The target was the putative HTH-type transcriptional regulator YusO from Streptomyces.

Target sequence: MTAPDADGLLAEQLLRLTRRVHRIQKHHLLQSGLDITPAQSRLLRTLTHYDAPPRMADLAERLEVVPRAVTTLVDGLEASGRVRRVPDPTNRRVIRIEVTDEGRKVLEELHRARRSAAEEILSPLSDGQREILGGLLDTLVDGPPGAERAC

Starting minibinder: SDNLSAAELLEENAPMDEKLREFLRRGGFDEQLAELEQVYSDFRANPGDPEARAAYIDVMDDWTYIYDYLNGQ

In silico complex, binder last:
């Protein structure tokens, strides 16, 4: 770590805050009885980022895991009815992964758990403090006005 | 799943483990990197210890989640 400064200390605090949200969300999910692993929930969330159902290879690349790991995760999610394998409409040899209605219900529960975790963390702040924080976070997430995103 | 051997679990996580170490190192997050290295070392040295296994899985999941959000997942 370079010599600590205000920017470096703040970056660590943001990282610690993000990790805390995730840990509280995991605790809420365990109490909900959803019976989903963190890796499975990650795959399910990743599927929502595609306009059309992705291939297994697309998921392995996006998740940065070995192809065997994707197969294992899809098998588990399919066994619980949360995803399904479907043939590509233009090439029946190609298998794509689709979120089911049950999978979408699980995604709603994941979002609810995250929202509950965020409320728990924000509870010590007044409404005014939350508004200030929200404005600051909007600037950090969206970037400077007029800036174009680079890939 | 719960029935992966320690060797299988470490192998399946190796690509992400490598990415997370590089991410933490480049960011100068020395304490967080040391934590990841410690849970990895403990689990590898004690593959039959359920506490070491759980600690590794939990820390890996925490940083995978953060990595996803910071890299546009």
């Amino acid at each position: 770590m370079t010599a600590p400064d205000a920017d470096g200390l703040l970056a660590e605090q943001l990282l610690r805050l993000t990790r805390r949200v995730h840990r509280i969300q995991k605790h809420h999910l365990l109490q909900s009885g959803l019976d989903i692993t963190p890796a499975q929930s990650r795959l399910l969330r990743t599927l929502t980022h595609y306009d059309a159902p992705p291939r297994m290879a697309d998921l392995a690349e996006r998740l940065e895991v070995v192809p065997r790991a994707v197969t294992t995760l899809v098998d588990g999610l399919e066994a619980s009815g949360r995803v399904r394998r479907v043939p590509d409409p233009t090439n029946r040899r190609v298998i794509r992964i689709e979120v089911t209605d049950e999978g979408r219900k699980v995604l709603e529960e994941l979002h609810r758990a995250r929202r509950s975790a965020a409320e728990e963390i924000l509870s010590p702040l007044s409404d005014g403090q939350r508004e200030i924080l929200g404005g600051l976070l909007d600037t950090l997430v969206d970037g400077p006005p007029g800036a174009e995103r680079a890939c | 799943s719960d029935n992966l051997s320690a060797a299988e679990l470490l192998e399946e996580n190796a690509p992400m483990d490598e990415k997370l170490r590089e991410f933490l190192r480049r960011g100068g997050f020395d304490e967080q990197l040391a934590e990841l290295e410690q849970v990895y070392s403990d689990f590898r040295a004690n593959p039959g210890d359920p506490e070491a296994r759980a600690a590794y899985i939990d820390v890996m999941d925490d940083w995978t989640y953060i990595y996803d959000y910071l890299n546009g997942q």

Every structure here, and every gain, loss or tie, was computed rather than measured.

## Step 1: E12M

E12M, in the binder's first helix, ranked better than the start and became the reference. The glutamate had formed a salt bridge with target R68; methionine instead lay against target V66, A69 and T72, while binder E8 replaced E11 as a partner for R68. The binder probably gained nonpolar contact while keeping that arginine paired.

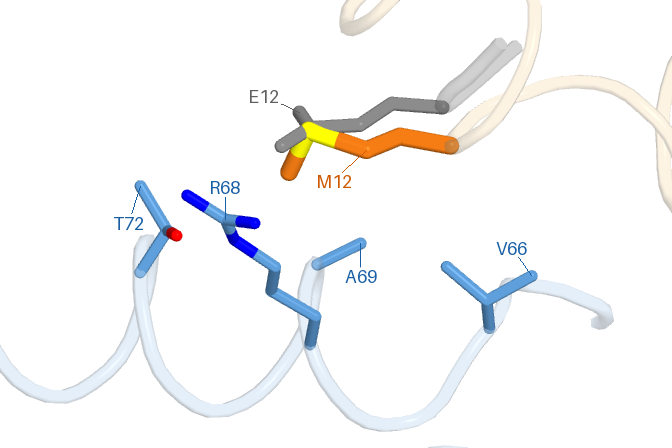
E12M beside target V66, R68, A69 and T72, with the old side chain gray, the new one orange and target residues blue. Only one of the repeated predictions is pictured each time, with dashes for its possible hydrogen bonds; a bond that most other predictions lack is treated as absent in the text.

## Step 2: D62K/Y65Q/D68W

Over in helix 3, D62K/Y65Q/D68W was strongly disfavored by the calculation. Binder D62 had paired with target R19, R23 and K26, Y65 had contacted target T18, H22 and R114, and D68 had paired with target R42. The variant could not be placed reliably. Removing two acids and adding a lysine plausibly clashed with this basic surface, though no single edit could be blamed.

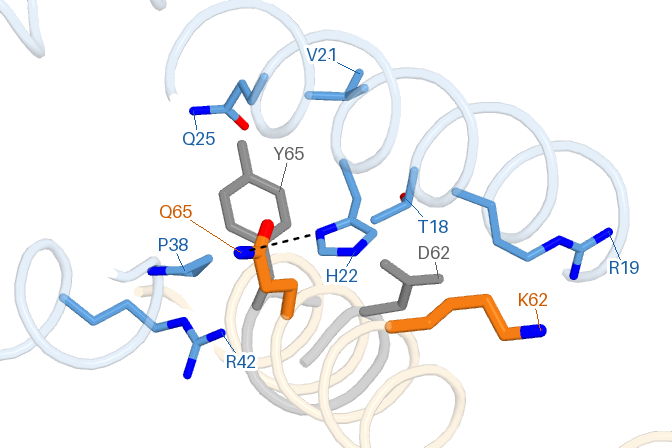
Y65Q and D62K, with target residues including T18, R19, H22 and R42.

## Step 3: E11P/M16Q

With E11P/M16Q in helix 1, predicted affinity was far lower. Binder E11 had only grazed target V66, whereas M16 had rested against target E64, their backbones hydrogen bonded. No trustworthy binding mode emerged. Proline may have distorted the helix, or the methionine may have been needed.

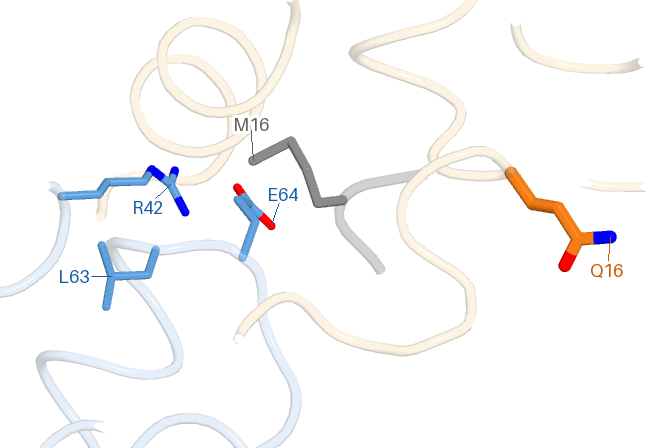
M16Q near target R42, L63 and E64, with the variant laid onto the earlier design's pose.

## Step 4: T64E

A single edit in helix 3, T64E, ranked far worse. The threonine had leaned on target R42, so we might have expected an acid to make a useful salt bridge. Instead, the binder's placement became uncertain, leaving no dependable contacts to explain the drop.

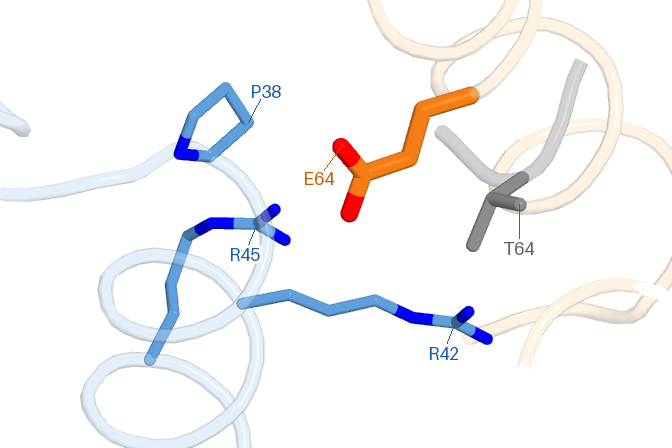
T64E with target P38, R42 and R45.

## Step 5: M12E/P15I/Q32E

M12E/P15I/Q32E was predicted to be neutral, and the reference stayed. Binder E12 recovered its salt bridge to target R68, and I15, also in helix 1, added target E64 to proline's contacts with V65 and V66. In helix 2, E32 paired with target R16 but sat near the like charge of target E12. Gains and losses may have cancelled.

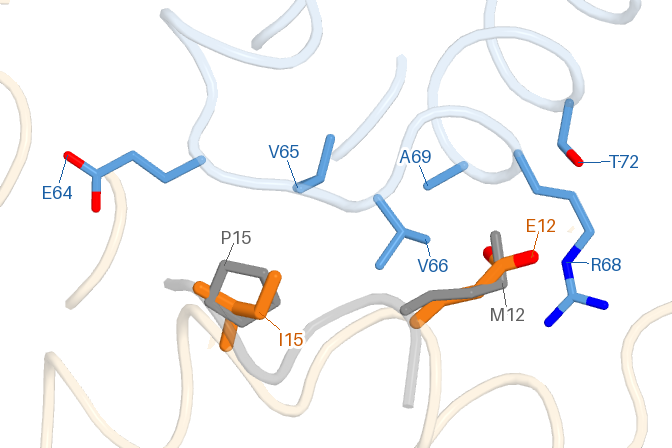
M12E and P15I beside target E64, V65, V66, R68 and A69.

## Step 6: W63F

The calculation favored W63F, in helix 3, and it was carried forward. Tryptophan had touched target L15; phenylalanine lay against target R19, while binder Q32 and I66 picked up L15. Perhaps the smaller ring let its neighbours settle against the target helix.

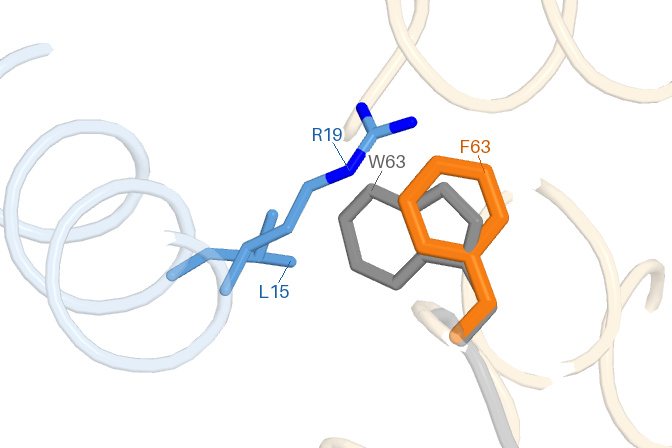
W63F with target L15 and R19.

## Step 7: E8N/F63M

E8N/F63M left predicted affinity about the same and was not kept. Binder position 8, in helix 1, only brushed target R68 with either side chain. Methionine preserved the ring's contact with target R19, although binder F29 lost target E12. Apparently position 63 did not have to be aromatic.

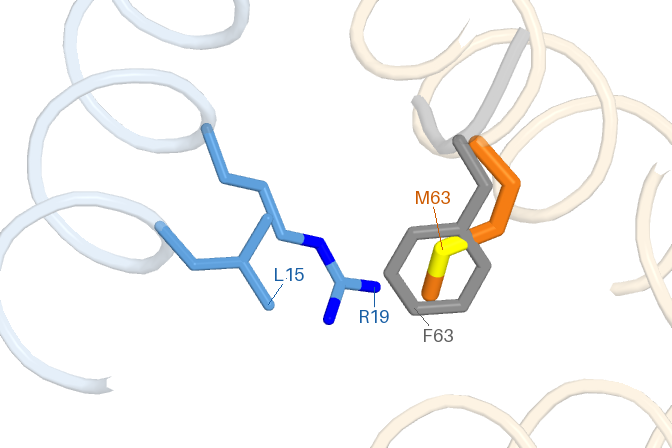
F63M beside target L15 and R19.

## Step 8: F63E

At the same position, F63E was predicted to destabilize the complex. Glutamate replaced packing against target R19 with a salt bridge, and binder F29 again lost target E12. Arginine has a hydrocarbon stem as well as a charged tip, and covering it seemed worth more here than adding another acidic partner.

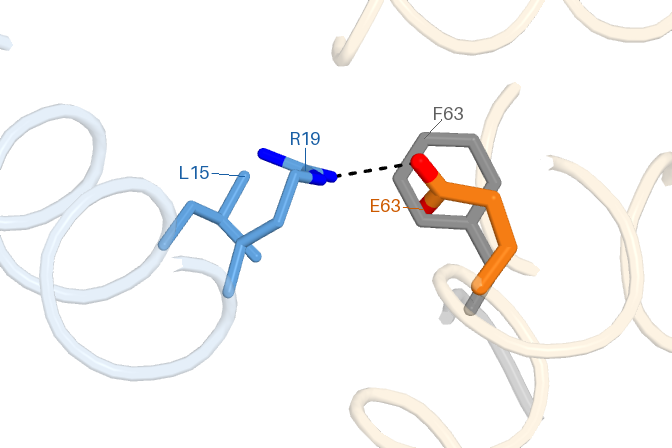
F63E near target L15 and R19.

## Step 9: P15I/L70F

P15I/L70F was predicted to stabilize the complex, giving a new reference. Isoleucine covered the same target loop as proline, E64 through V66. In helix 3, L70 had made no lasting contact, but phenylalanine reached target L14 and L15. Binder Y67 also took over from M16 at target E64, adding a hydrogen bond, and M12 gained target R68. The ring's hydrophobic contact was a plausible cause, but neither edit was tested alone.

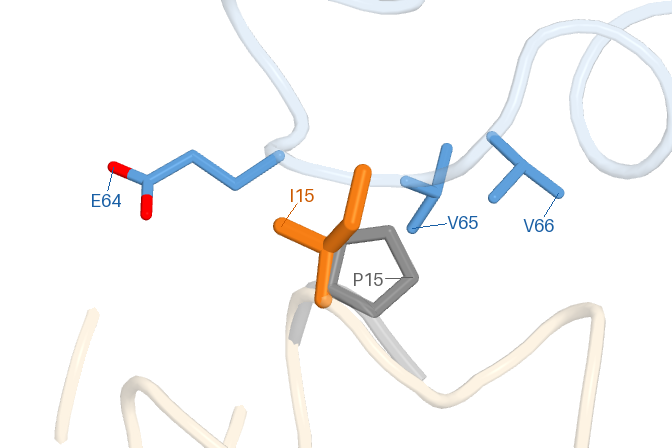
P15I with target E64, V65 and V66.

## Step 10: T64L

Predicted affinity was lower with T64L. Leucine touched target R42 just as threonine had, while binder M16 regained target E64 and M12 lost target R68. Those shifts offered no clear explanation. Since glutamate had also fared poorly, this position may have preferred a small side chain.

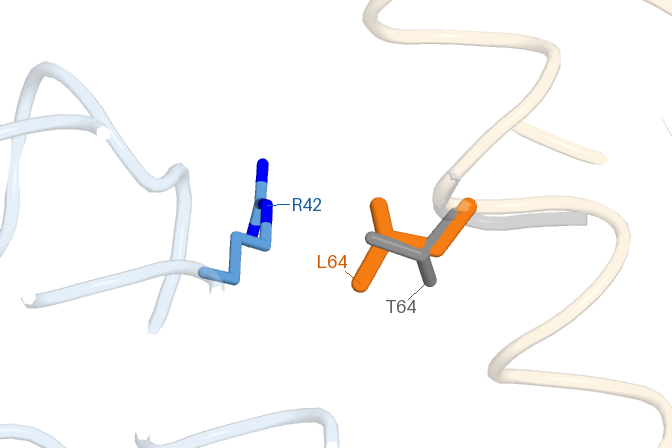
T64L beside target R42.

## Step 11: I66V

I66V, in helix 3, ranked level with the reference and was not adopted. Valine kept isoleucine's contacts with target L15, T18 and R19, though binder E8 lost its packing against target R68. The extra carbon looked dispensable.

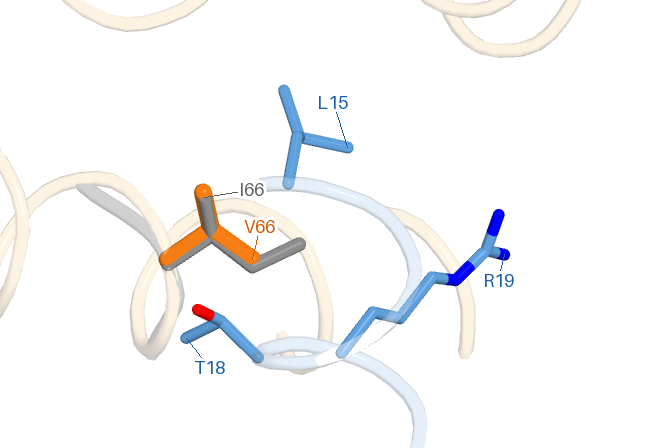
Binder I66V with target L15, T18 and R19.

## Step 12: D62Y

D62Y was predicted to be strongly deleterious. Tyrosine found plenty to touch, lying against target T18, R19 and H22 and hydrogen bonding to T18 and the backbone of L15 and R19. But aspartate's salt bridges to target R19, R23 and K26 were gone, and binder M12 and F29 lost contacts too. Although binder D58 picked up K26, the new contacts apparently could not replace a well-placed negative charge.

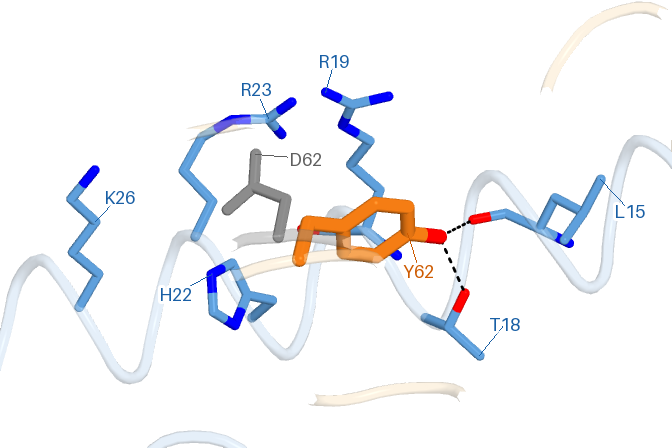
D62Y among target L15, T18, R19, H22, R23 and K26.

## Step 13: F29A/D62A/Y65S

F29A/D62A/Y65S ranked far worse than the reference. F29, in a binder loop, had covered target A11, E12 and L15; alanine hardly reached L15. Binder A62 touched target H22 but made no salt bridges, and S65 kept only a trace of tyrosine's contact with H22 and none with target T18. Charge pairing and packing fell away together, so their costs could not be separated.

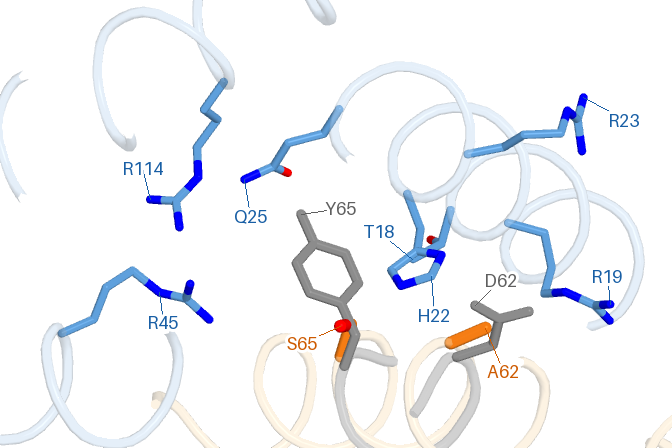
D62A and Y65S, with target residues including T18, R19, H22 and R23.

## Step 14: D30Y

The calculation was indifferent to D30Y, and the reference stood. Neither side chain at this helix 2 position made persistent contact with the target, which probably explained why so large a chemical change mattered so little.

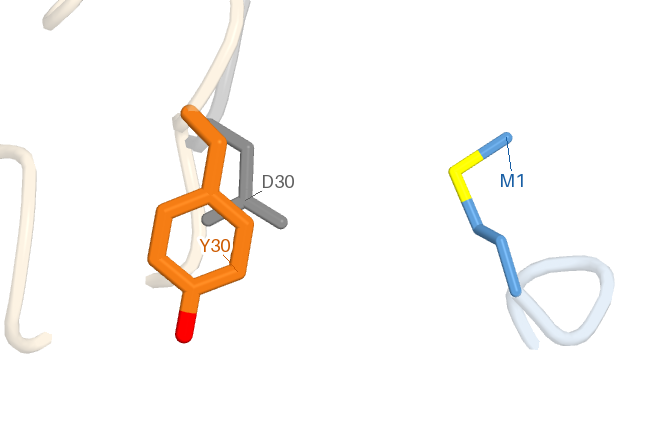
D30Y shown with target M1.

## Step 15: M12E/I15P/E31R

M12E/I15P/E31R ranked about the same and was set aside. The two reversions thinned the contacts of helix 1, which lost packing against target E64, V65 and R68. Meanwhile, in helix 2, R31 turned a like-charge encounter with target E12 into a salt bridge. That may have offset the losses, but E31R was never tried alone.

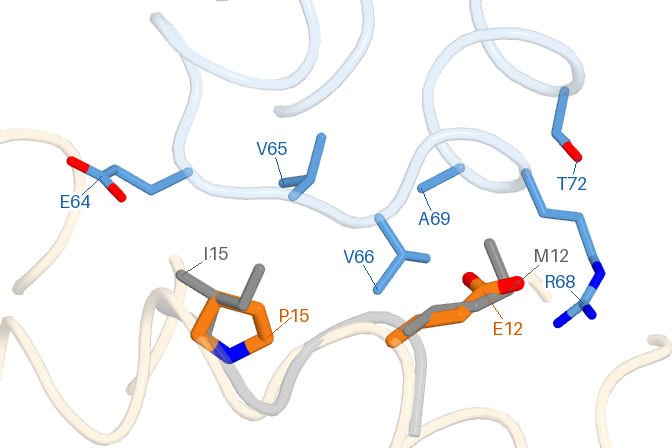
M12E and I15P near target E64, V65, V66, R68 and A69.

## Step 16: E8A/D62E

The calculation disfavored E8A/D62E. Alanine gave up the salt bridge to target R68. Glutamate at binder position 62 still paired with target R19 and R23, but no longer with K26. The shorter aspartate may have fitted this cluster better, though either edit could have caused the decline.

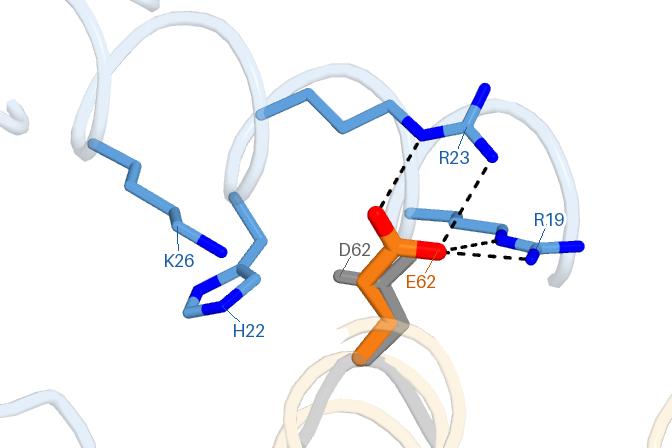
D62E with target R19, H22, R23 and K26.

## Step 17: Y69L

Y69L, late in helix 3, was predicted to be neutral and was not retained. Tyrosine's hydrogen bond to target R114 disappeared, and leucine only skimmed target T18. Binder F70 also lost target L14 and L15, and M12 lost target R68. The contacts did not explain why this cost so little, a caution against overrating any one of them.

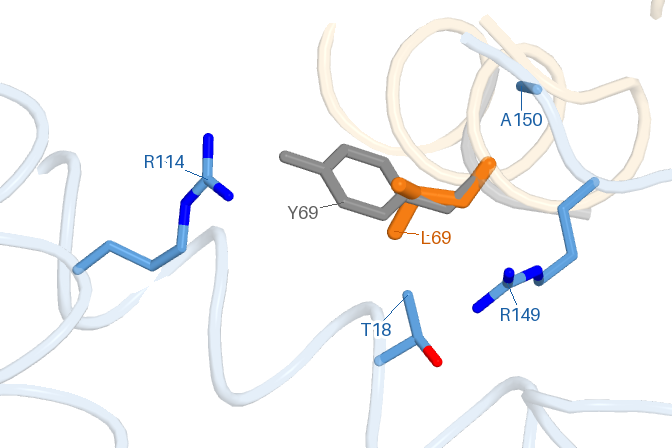
Y69L with target T18, R114, R149 and A150.

## Step 18: M12L/I66V/Y69V

With M12L/I66V/Y69V, predicted affinity was higher, and all three edits were kept. Leucine held on to target R68 and A69 but lost target V66. Binder V66 preserved contact with target L15, T18 and R19, while V69 traded the hydrogen bond to target R114 for packing against T18. Because I66V alone had been neutral, the gain probably involved the other edits or their combination.

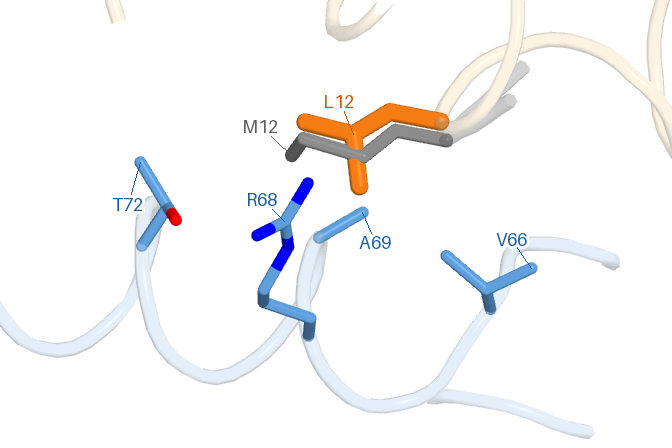
M12L beside target V66, R68, A69 and T72.

## What the predictions favored

That last reference was the best design overall. It carried E12L/P15I/W63F/I66V/Y69V/L70F, ranked far better than the start and had a confidently modelled interface.

Final sequence: SDNLSAAELLELNAIMDEKLREFLRRGGFDEQLAELEQVYSDFRANPGDPEARAAYIDVMDDFTYVYDVFNGQ

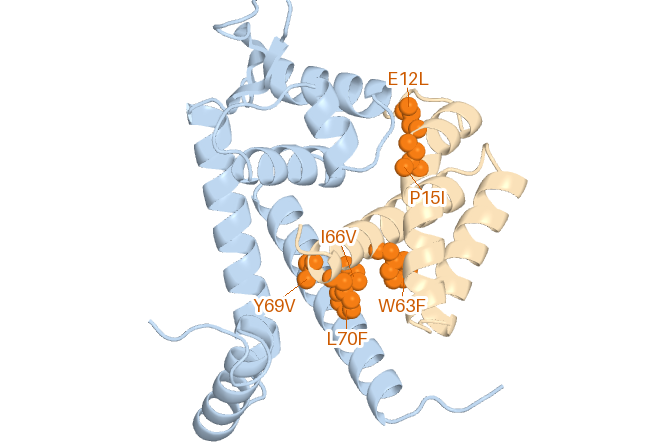
The final complex, with the target pale blue, the binder pale orange and side chains that differ from the start as orange spheres.

So what did this target want? In the models, binder helix 3 carried most of the interface. The predictions favored aspartate at 62, facing target R19, R23 and K26, with binder E35, D61 and D68 supplying further salt bridges. Around these charges they favored nonpolar packing: phenylalanine or methionine at 63, isoleucine or valine at 66 and, within combined edits, valine at 69 and phenylalanine at 70. Binder F29 and Y65 added aromatic contacts, though neither was tested alone.

On helix 1, the best designs placed hydrophobic side chains at 12 and 15 against the target stretch from E64 to A69. The predictions argued against removing the acid at binder position 62, putting an acid at 63, or swapping the small T64 for glutamate or leucine. Less certainly, they also warned against proline at 11 or losing M16.